# Editing a minibinder against a Sphingobacterium redoxin domain-containing protein

The target is a redoxin domain-containing protein from Sphingobacterium.

Target sequence: MHTLSIPRFLLICFFVLSSHPISAQQRQNLGKHILIDVSTELPHRIEVSKAIAVFFLSPECPLCQRYTQTITQLRQQYKQQIDFIGVFPGRAYSLEDIKQFATKYKVDMALYQDPDFQFTRALEATVTPSVALYDTTGLQYFGAIDNALQELGKKRVAVTKHYLQDAIASLLANKPIQVKNTVAKGCFINTR

Starting binder: QEDEDSDFEEYIYEMRNNYDISEEDAKFFRRIYKAAKKSGNEEAIDLFYYYMYNYMQEKRRRR

Co-folded model of the target and the binder:
């Protein structure tokens, strides 16, 4: 009698049940926090009815400026299945500064300001650009958009890791996300 | 309408005196208040006051 195998379902349930506590970031209710809609200037709560990619951005961050093209391309590819939003931490830049950024870089997603850093701190964002991918079950990916590693003045930098795109594709295919977390590089968010 | 604007300015005066908010913060809140009131959206006005309340609580907690 072959008693070596434990049912995979029971083994998986044990690992899931024993992985407690779930971090506040993973369980974050995005609608708990109030943001300021950049276009209407009205208070707004984020609603998660399908998967959502949340980009932390700053208007004067050179990496954010460069990544707007990548974000726009990803949005055009996935906007029917994934909501895309940008969040601008703090009030160092005005609503006008953010509007000018959106116009200059042709940013066509909904943009919000987080004037008191509550949303930014709850999602544990520390640099711009960074991205959080959520669905109705919680956090699916957090970190860098990709590994472009800006090599200004050089033509040879190839993107070899497409962290966000791979996470989105896996999520939409109902497959496990292989890389759930990376370290974003960029401009530091000073929440103090 | 005039009474609501007067109530808002009294609230800002209280925040300036009792919660150590800056003139820059007050200018920001006035801008959002004006946008919310112009919209006629009562939910946006309610969210605005709730946002200001949370802002004061966070300033008190950190100071």
């Amino acid at each position: 009698m072959h008693t070596l195998s434990i049912p995979r379902f029971l083994l998986i349930c044990f690992f899931v049940l024993s992985s407690h506590p779930i971090s506040a970031q993973q369980r974050q209710n995005l609608g708990k926090h109030i943001l300021i809609d950049v276009s209407t200037e009205l208070p707004h709560r984020i609603e998660v009815s399908k998967a959502i990619a949340v980009f932390f951005l700053s208007p004067e961050c050179p990496l954010c400026q460069r990544y707007t093209q990548t974000i726009t391309q990803l949005r055009q590819q996935y906007k029917q299945q994934i909501d895309f939003i940008g969040v601008f931490p703090g009030r160092a830049y005005s609503l006008e500064d953010i509007k000018q950024f959106a116009t200059k870089y042709k940013v066509d997603m909904a943009l919000y300001q987080d004037p008191d850093f509550q949303f930014t701190r709850a999602l544990e964002a520390t640099v711009t650009p960074s991205v959080a991918l959520y669905d109705t079950t919680g956090l699916q990916y957090f970190g860098a958009i990709d590994n472009a590693l800006q090599e200004l003045g050089k033509k040879r930098v190839a993107v070899t890791k497409h962290y966000l795109q791979d996470a989105i594709a896996s999520l939409l295919a109902n497959k496990p996300i292989q890389v759930k977390n990376t370290v974003a590089k960029g401009c530091f968010i000073n929440t103090r | 309408q005039e009474d609501e604007d007067s109530d808002f300015e009294e609230y800002i005066y209280e925040m300036r005196n009792n919660y150590d908010i800056s003139e820059e913060d007050a200018k920001f809140f006035r801008r959002i208040y004006k946008a919310a009131k112009k919209s006629g959206n009562e939910e946006a006005i309610d969210l605005f006051y709730y946002y200001m309340y949370n802002y004061m609580q966070e300033k008190r907690r950190r100071r």

Nothing here is measured in a laboratory: every structure and every change in binding is a model's prediction.

## 1. p.Phe48Leu

Phe48, in the binder's third helix, only grazes target Pro43. Replacing it with leucine yields a binder predicted to grip the target about as firmly as the starting design does.

Leu48 makes the same glancing contact, which suggests that the aromatic ring is dispensable. Binder Tyr51 gains a hydrogen bond to target Asp116, but with no overall benefit, so Phe48 stays.

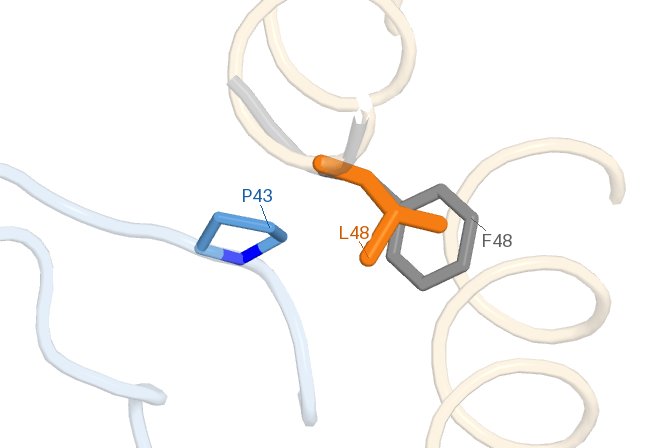
The p.Phe48Leu edit beside target Pro43, with the old side chain gray, the new one orange and the target blue. Only one of the repeated predictions is pictured each time, with dashes for its possible hydrogen bonds; the description keeps to bonds found in a majority of the models.

## 2. p.Ala35Lys

Binder Ala35, in the second helix, rests against target Glu41. With lysine here, the modelled complex is likely tighter than with the starting design.

Lys35 keeps that contact, adds a salt bridge to Glu41 and reaches target Leu42. Meanwhile, binder Ile32 loses touch with Glu41, and binder Arg31 no longer sits near the like-charged target Lys99. Pairing a long, positive side chain with the target's acid probably explains the gain, though reduced repulsion may help. The edit is carried forward.

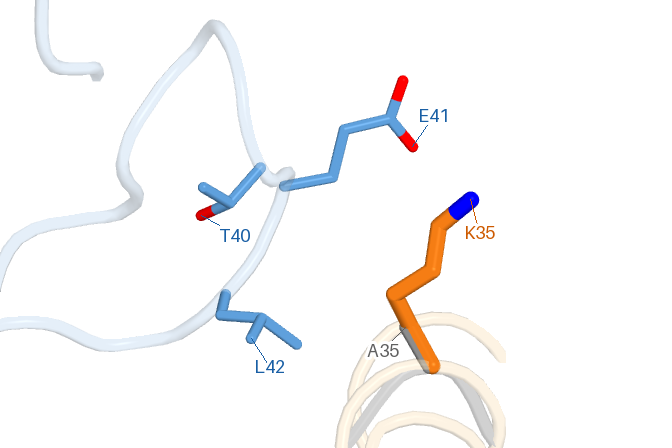
The p.Ala35Lys edit with target Thr40, Glu41 and Leu42, the old binder superimposed on the new pose.

## 3. p.Gln57Asp

Binder Gln57, in the third helix, has no lasting contact with the target. Set against the best design so far, the aspartate variant is essentially indistinguishable in predicted binding.

Asp57 finds no steady partner either, so its charge presumably has little to act on. Gln57 stays.

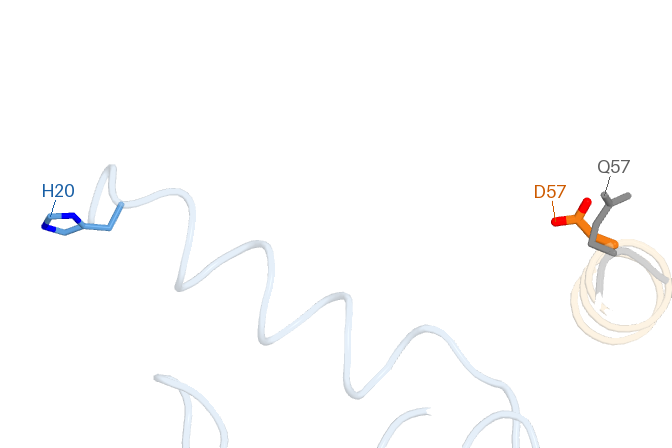
The p.Gln57Asp edit with target His20.

## 4. p.Ser39Ile

Binder Ser39, in the second helix, lies against target Leu42. With isoleucine in its place, computed affinity declines relative to the best design so far.

The model cannot place this variant reliably, so its contacts are unknown. A bulky, branched side chain may not fit where serine does, even beside a hydrophobic partner. Ser39 is retained.

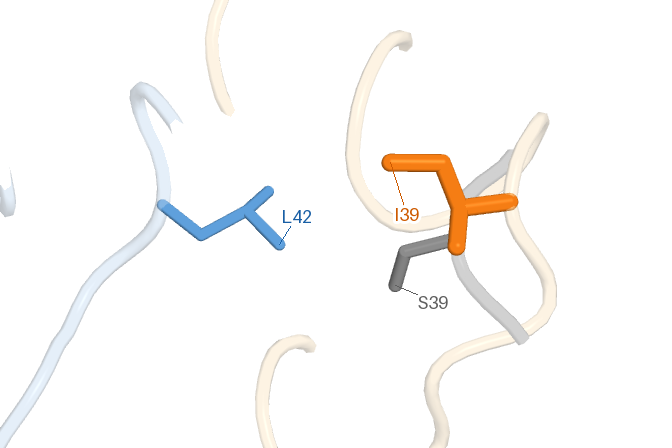
The p.Ser39Ile edit with target Leu42.

## 5. p.Ile32Leu

Binder Ile32, in the second helix, sits against target Ile36 and Pro43. Changing it to leucine yields a binder expected to hold the target more firmly than the best design so far.

Leu32 touches the same residues, so contacts alone do not explain the gain. Leucine branches farther from the backbone and generally favors helices, which may let it settle more comfortably on this nonpolar patch. The edit is carried forward alongside Lys35.

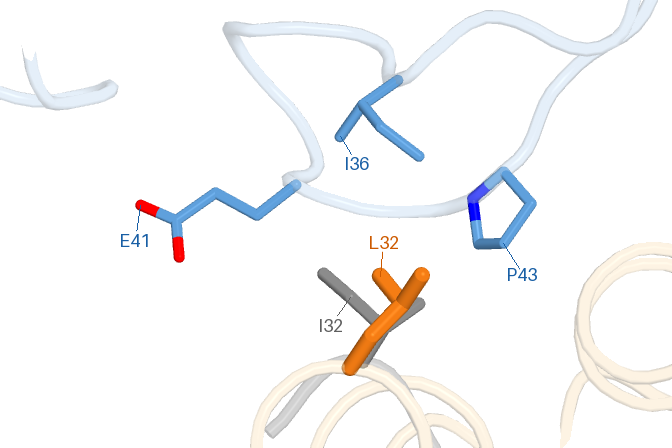
The p.Ile32Leu edit with target Ile36, Glu41 and Pro43.

## 6. p.Glu24Asp

Binder Glu24, in the second helix, just brushes target Arg91. When it is shortened to aspartate, the predicted complex is likely no tighter or looser than with the best design so far.

Asp24 keeps both the charge and the marginal contact, so side-chain length seems to matter little here. Glu24 stays.

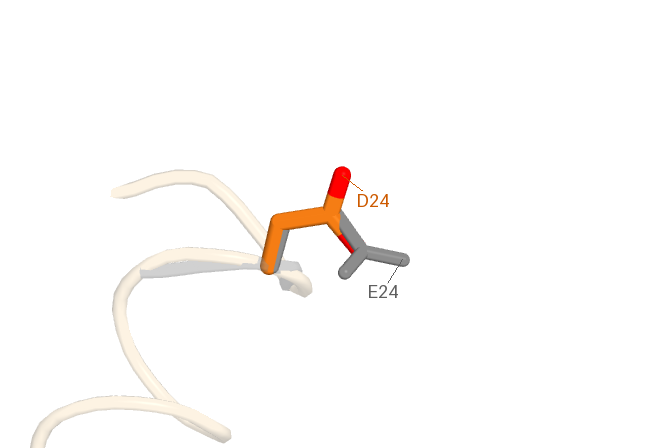
The p.Glu24Asp edit, the old binder superimposed on the new pose, with no target residue near enough to draw.

## 7. p.Leu32Phe

Binder Leu32, which contacts target Ile36 and Pro43, becomes phenylalanine. Compared with the best design so far, the variant's predicted binding is far inferior.

Phe32 still meets Ile36 but trades Pro43 for target Leu95, and binder Lys35 loses contact with target Leu42. The broad, rigid ring probably fits this patch poorly, despite being hydrophobic. Leu32 stays.

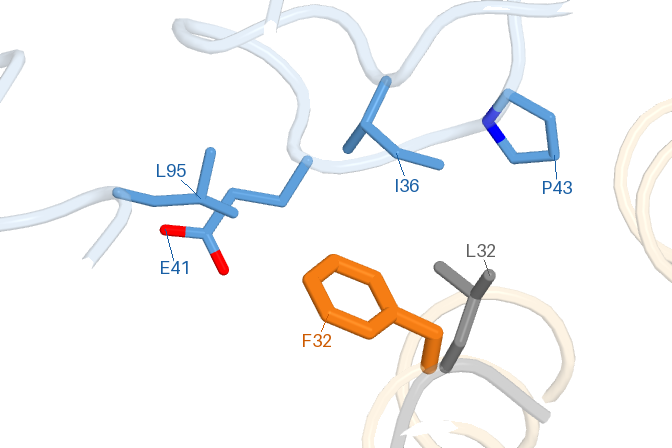
The p.Leu32Phe edit with target Ile36, Glu41, Pro43 and Leu95.

## 8. p.Leu32Gln

Glutamine now replaces binder Leu32 at its seat on target Ile36 and Pro43. In silico, affinity falls below that of the best design so far.

Gln32 forms a hydrogen bond to the backbone of target Glu41 but gives up the nonpolar contacts. An amide already bonds well to water, so the new bond probably cannot repay the lost packing. The edit is dropped.

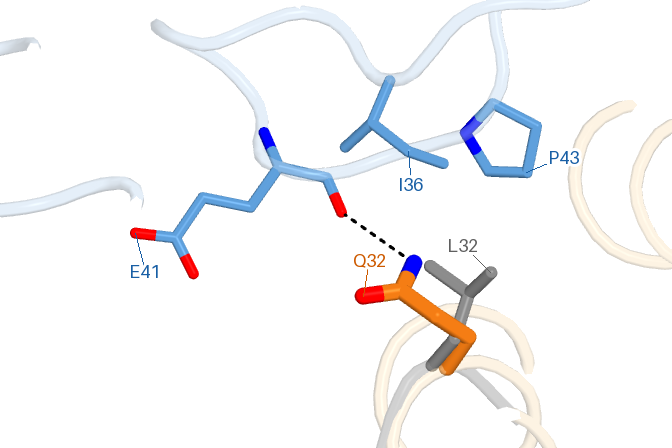
The p.Leu32Gln edit with target Ile36, Glu41 and Pro43.

## 9. p.Tyr51Asn

In the best design so far, binder Tyr51 extends from the third helix onto target Ile34 and Pro115 and forms a hydrogen bond to target Asp116. Substituting asparagine yields a binder predicted to grip much less firmly.

No trustworthy arrangement of the complex emerges. Asparagine can form hydrogen bonds, but it likely lacks the reach and flat surface to do tyrosine's job. Tyr51 is retained.

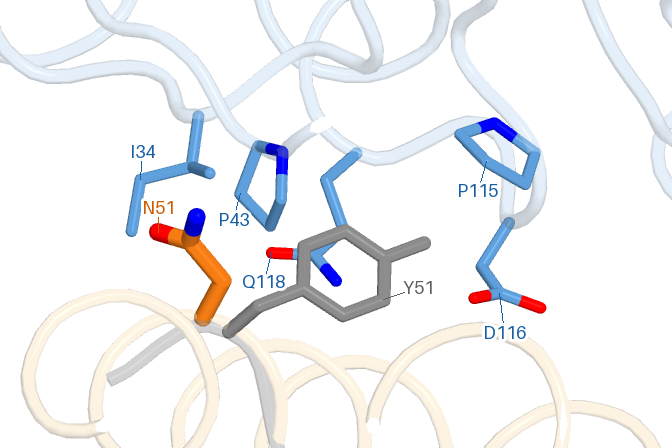
The p.Tyr51Asn variant overlaid on the earlier pose, with target Ile34, Pro43, Pro115, Asp116 and Gln118.

## 10. p.Ser39Ala

Alanine removes the hydroxyl from binder Ser39, next to target Leu42. The modelled complex is likely much looser than with the best design so far.

The binder's placement becomes uncertain. Since both alanine and isoleucine lose ground, bulk cannot be the whole story. Serine's hydroxyl may support the local shape of the binder, though its contact with Leu42 does not show this. Ser39 stays.

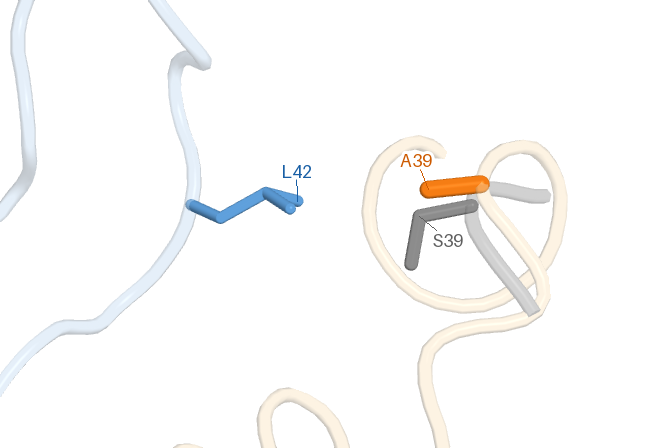
The p.Ser39Ala variant overlaid on the earlier pose, with target Leu42.

## 11. p.Leu32Asp

This edit puts aspartate where binder Leu32 meets target Ile36 and Pro43. Set against the best design so far, the variant shows far inferior computed binding.

The model finds no dependable way to seat it. Burying a carboxylate on a nonpolar patch is probably costly, and nearby target Glu41 may add repulsion. Leu32 is kept.

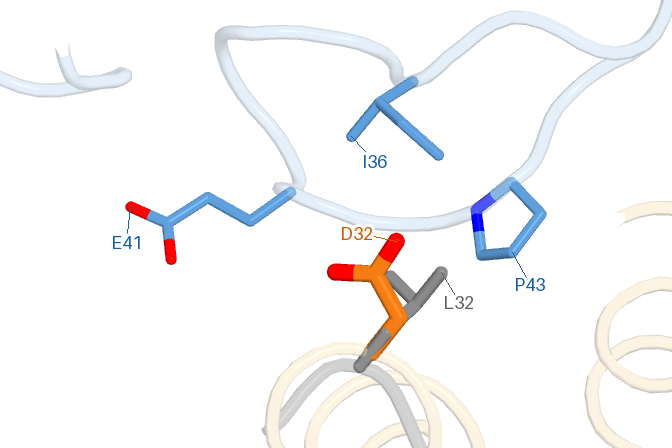
The p.Leu32Asp variant overlaid on the earlier pose, with target Ile36, Glu41 and Pro43.

## 12. p.Leu47Lys

Binder Leu47, in the third helix, nestles among target Ile34, Pro43, His44 and Arg45. With lysine here, predicted affinity drops steeply relative to the best design so far.

The bound structure is too uncertain to read. Lysine likely brings charge into a sheltered, hydrophobic contact, close to the positive Arg45. Leu47 stays.

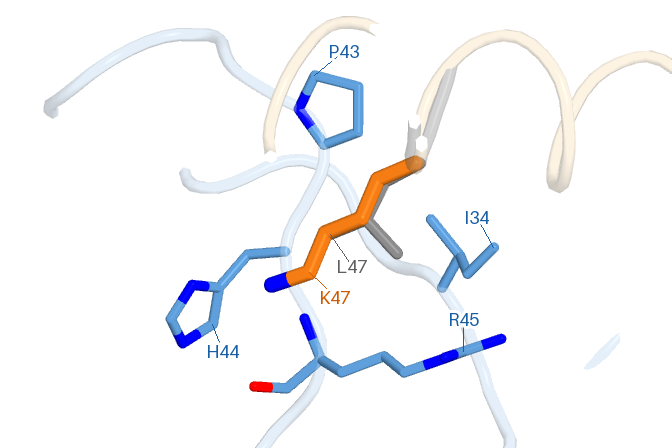
The p.Leu47Lys variant overlaid on the earlier pose, with target Ile34, Pro43, His44 and Arg45.

## 13. p.Phe48Met

Binder Phe48 still only skims target Pro43. Exchanging it for methionine yields a binder expected to hold the target less firmly than the best design so far.

Met48 touches Pro43 just as lightly, while binder Arg62 stops resting against target Arg121. These contacts do not clearly explain why methionine loses ground when leucine, on the starting design, does not. Phe48 is retained.

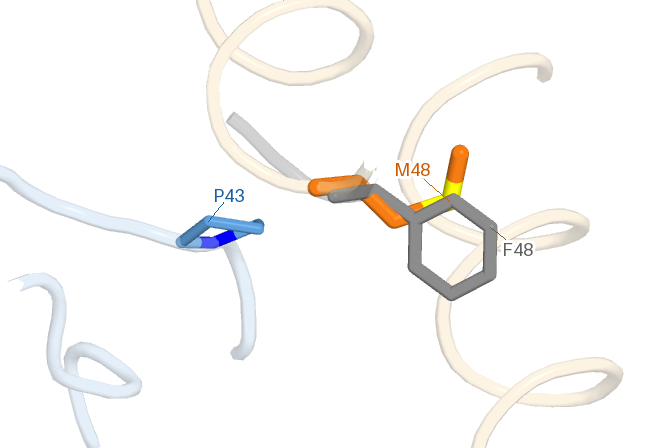
The p.Phe48Met edit with target Pro43.

## 14. p.Tyr50Glu

Binder Tyr50, in the third helix, now makes only faint contact with target Ile34. With glutamate in its place, the predicted complex is likely far tighter than with the best design so far.

Glu50 lies against Ile34 and forms a salt bridge with target Arg45. Glutamate seems well matched to this mixed surface, offering a nonpolar stem to the isoleucine and a negative tip to the arginine. Binder Lys35 loses its contact with target Leu42, which suggests that contact is dispensable. The edit is carried forward.

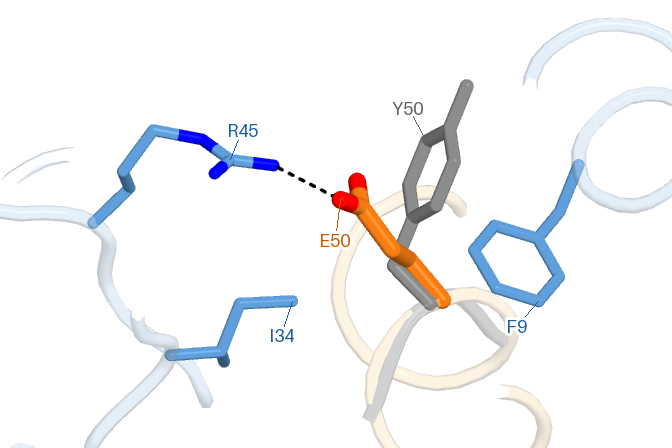
The p.Tyr50Glu edit with target Phe9, Ile34 and Arg45, the old binder superimposed on the new pose.

## 15. p.Asn54Glu

Binder Asn54, in the third helix, lightly touches target Lys32, Ile34 and Gln118. Measured against the best design so far by prediction alone, the glutamate variant's binding is inferior.

Glu54 keeps only a slight contact with Gln118 and forms no salt bridge with Lys32. An unpaired charge one helical turn from binder Glu50 may be unfavorable, but such faint contacts leave the cause open. Asn54 stays.

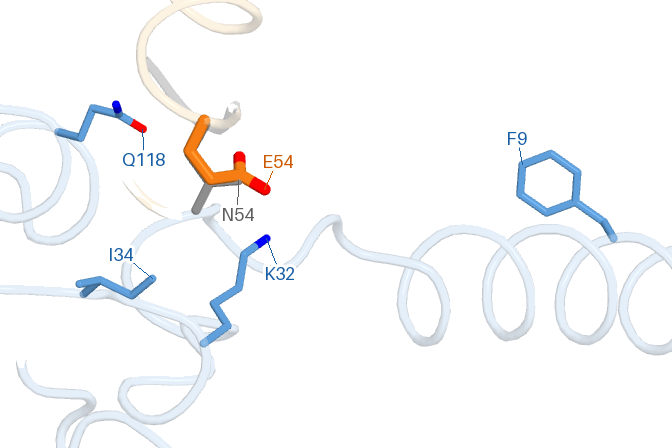
The p.Asn54Glu edit with target Phe9, Lys32, Ile34 and Gln118.

## The best design overall

The best design combines p.Ile32Leu, p.Ala35Lys and p.Tyr50Glu. It is predicted to bind far better than the starting binder, and its interface is modelled with confidence.

Final binder: QEDEDSDFEEYIYEMRNNYDISEEDAKFFRRLYKKAKKSGNEEAIDLFYEYMYNYMQEKRRRR

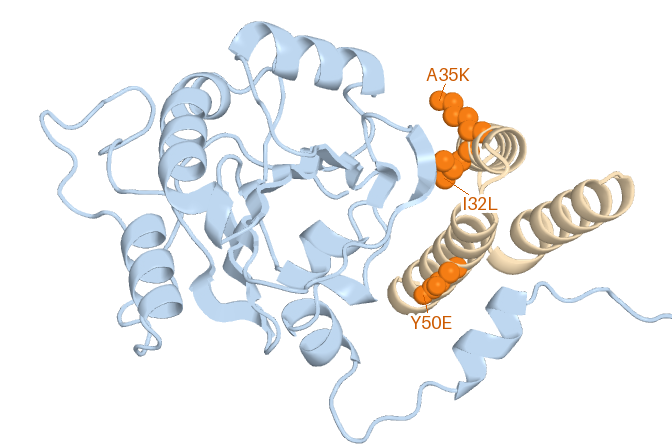
The whole final complex, with the target pale blue, the binder pale orange and the side chains that differ from the start as orange spheres.

## What this target wants from a binder

The predictions favor a hydrophobic center. Binder Leu32 covers target Ile36 and Pro43, and leucine outperforms every other residue tried there. Binder Leu47 sits among target Ile34, Pro43, His44 and Arg45. Binder Tyr51 supplies an aromatic surface for target Ile34 and Pro115, plus a hydrogen bond to target Asp116. Beside target Leu42, binder position 39 does better with serine than with either nonpolar replacement.

Around that center, the predictions favor charges that reach an opposite partner: binder Lys35 with target Glu41, and binder Glu50 with target Arg45. The final model also pairs binder Asp25 with target Arg91 and binder Glu58 with target Arg121, and sets binder Phe28 against target Arg91 and Pro115, though no variant tests these positions.

On the binder, the predictions argue against an aromatic, polar or acidic residue at 32, a positive charge at 47, a short polar residue at 51, methionine at 48 and glutamate at 54. The edits at 24 and 57, which scarcely engage the target, bring no expected gain.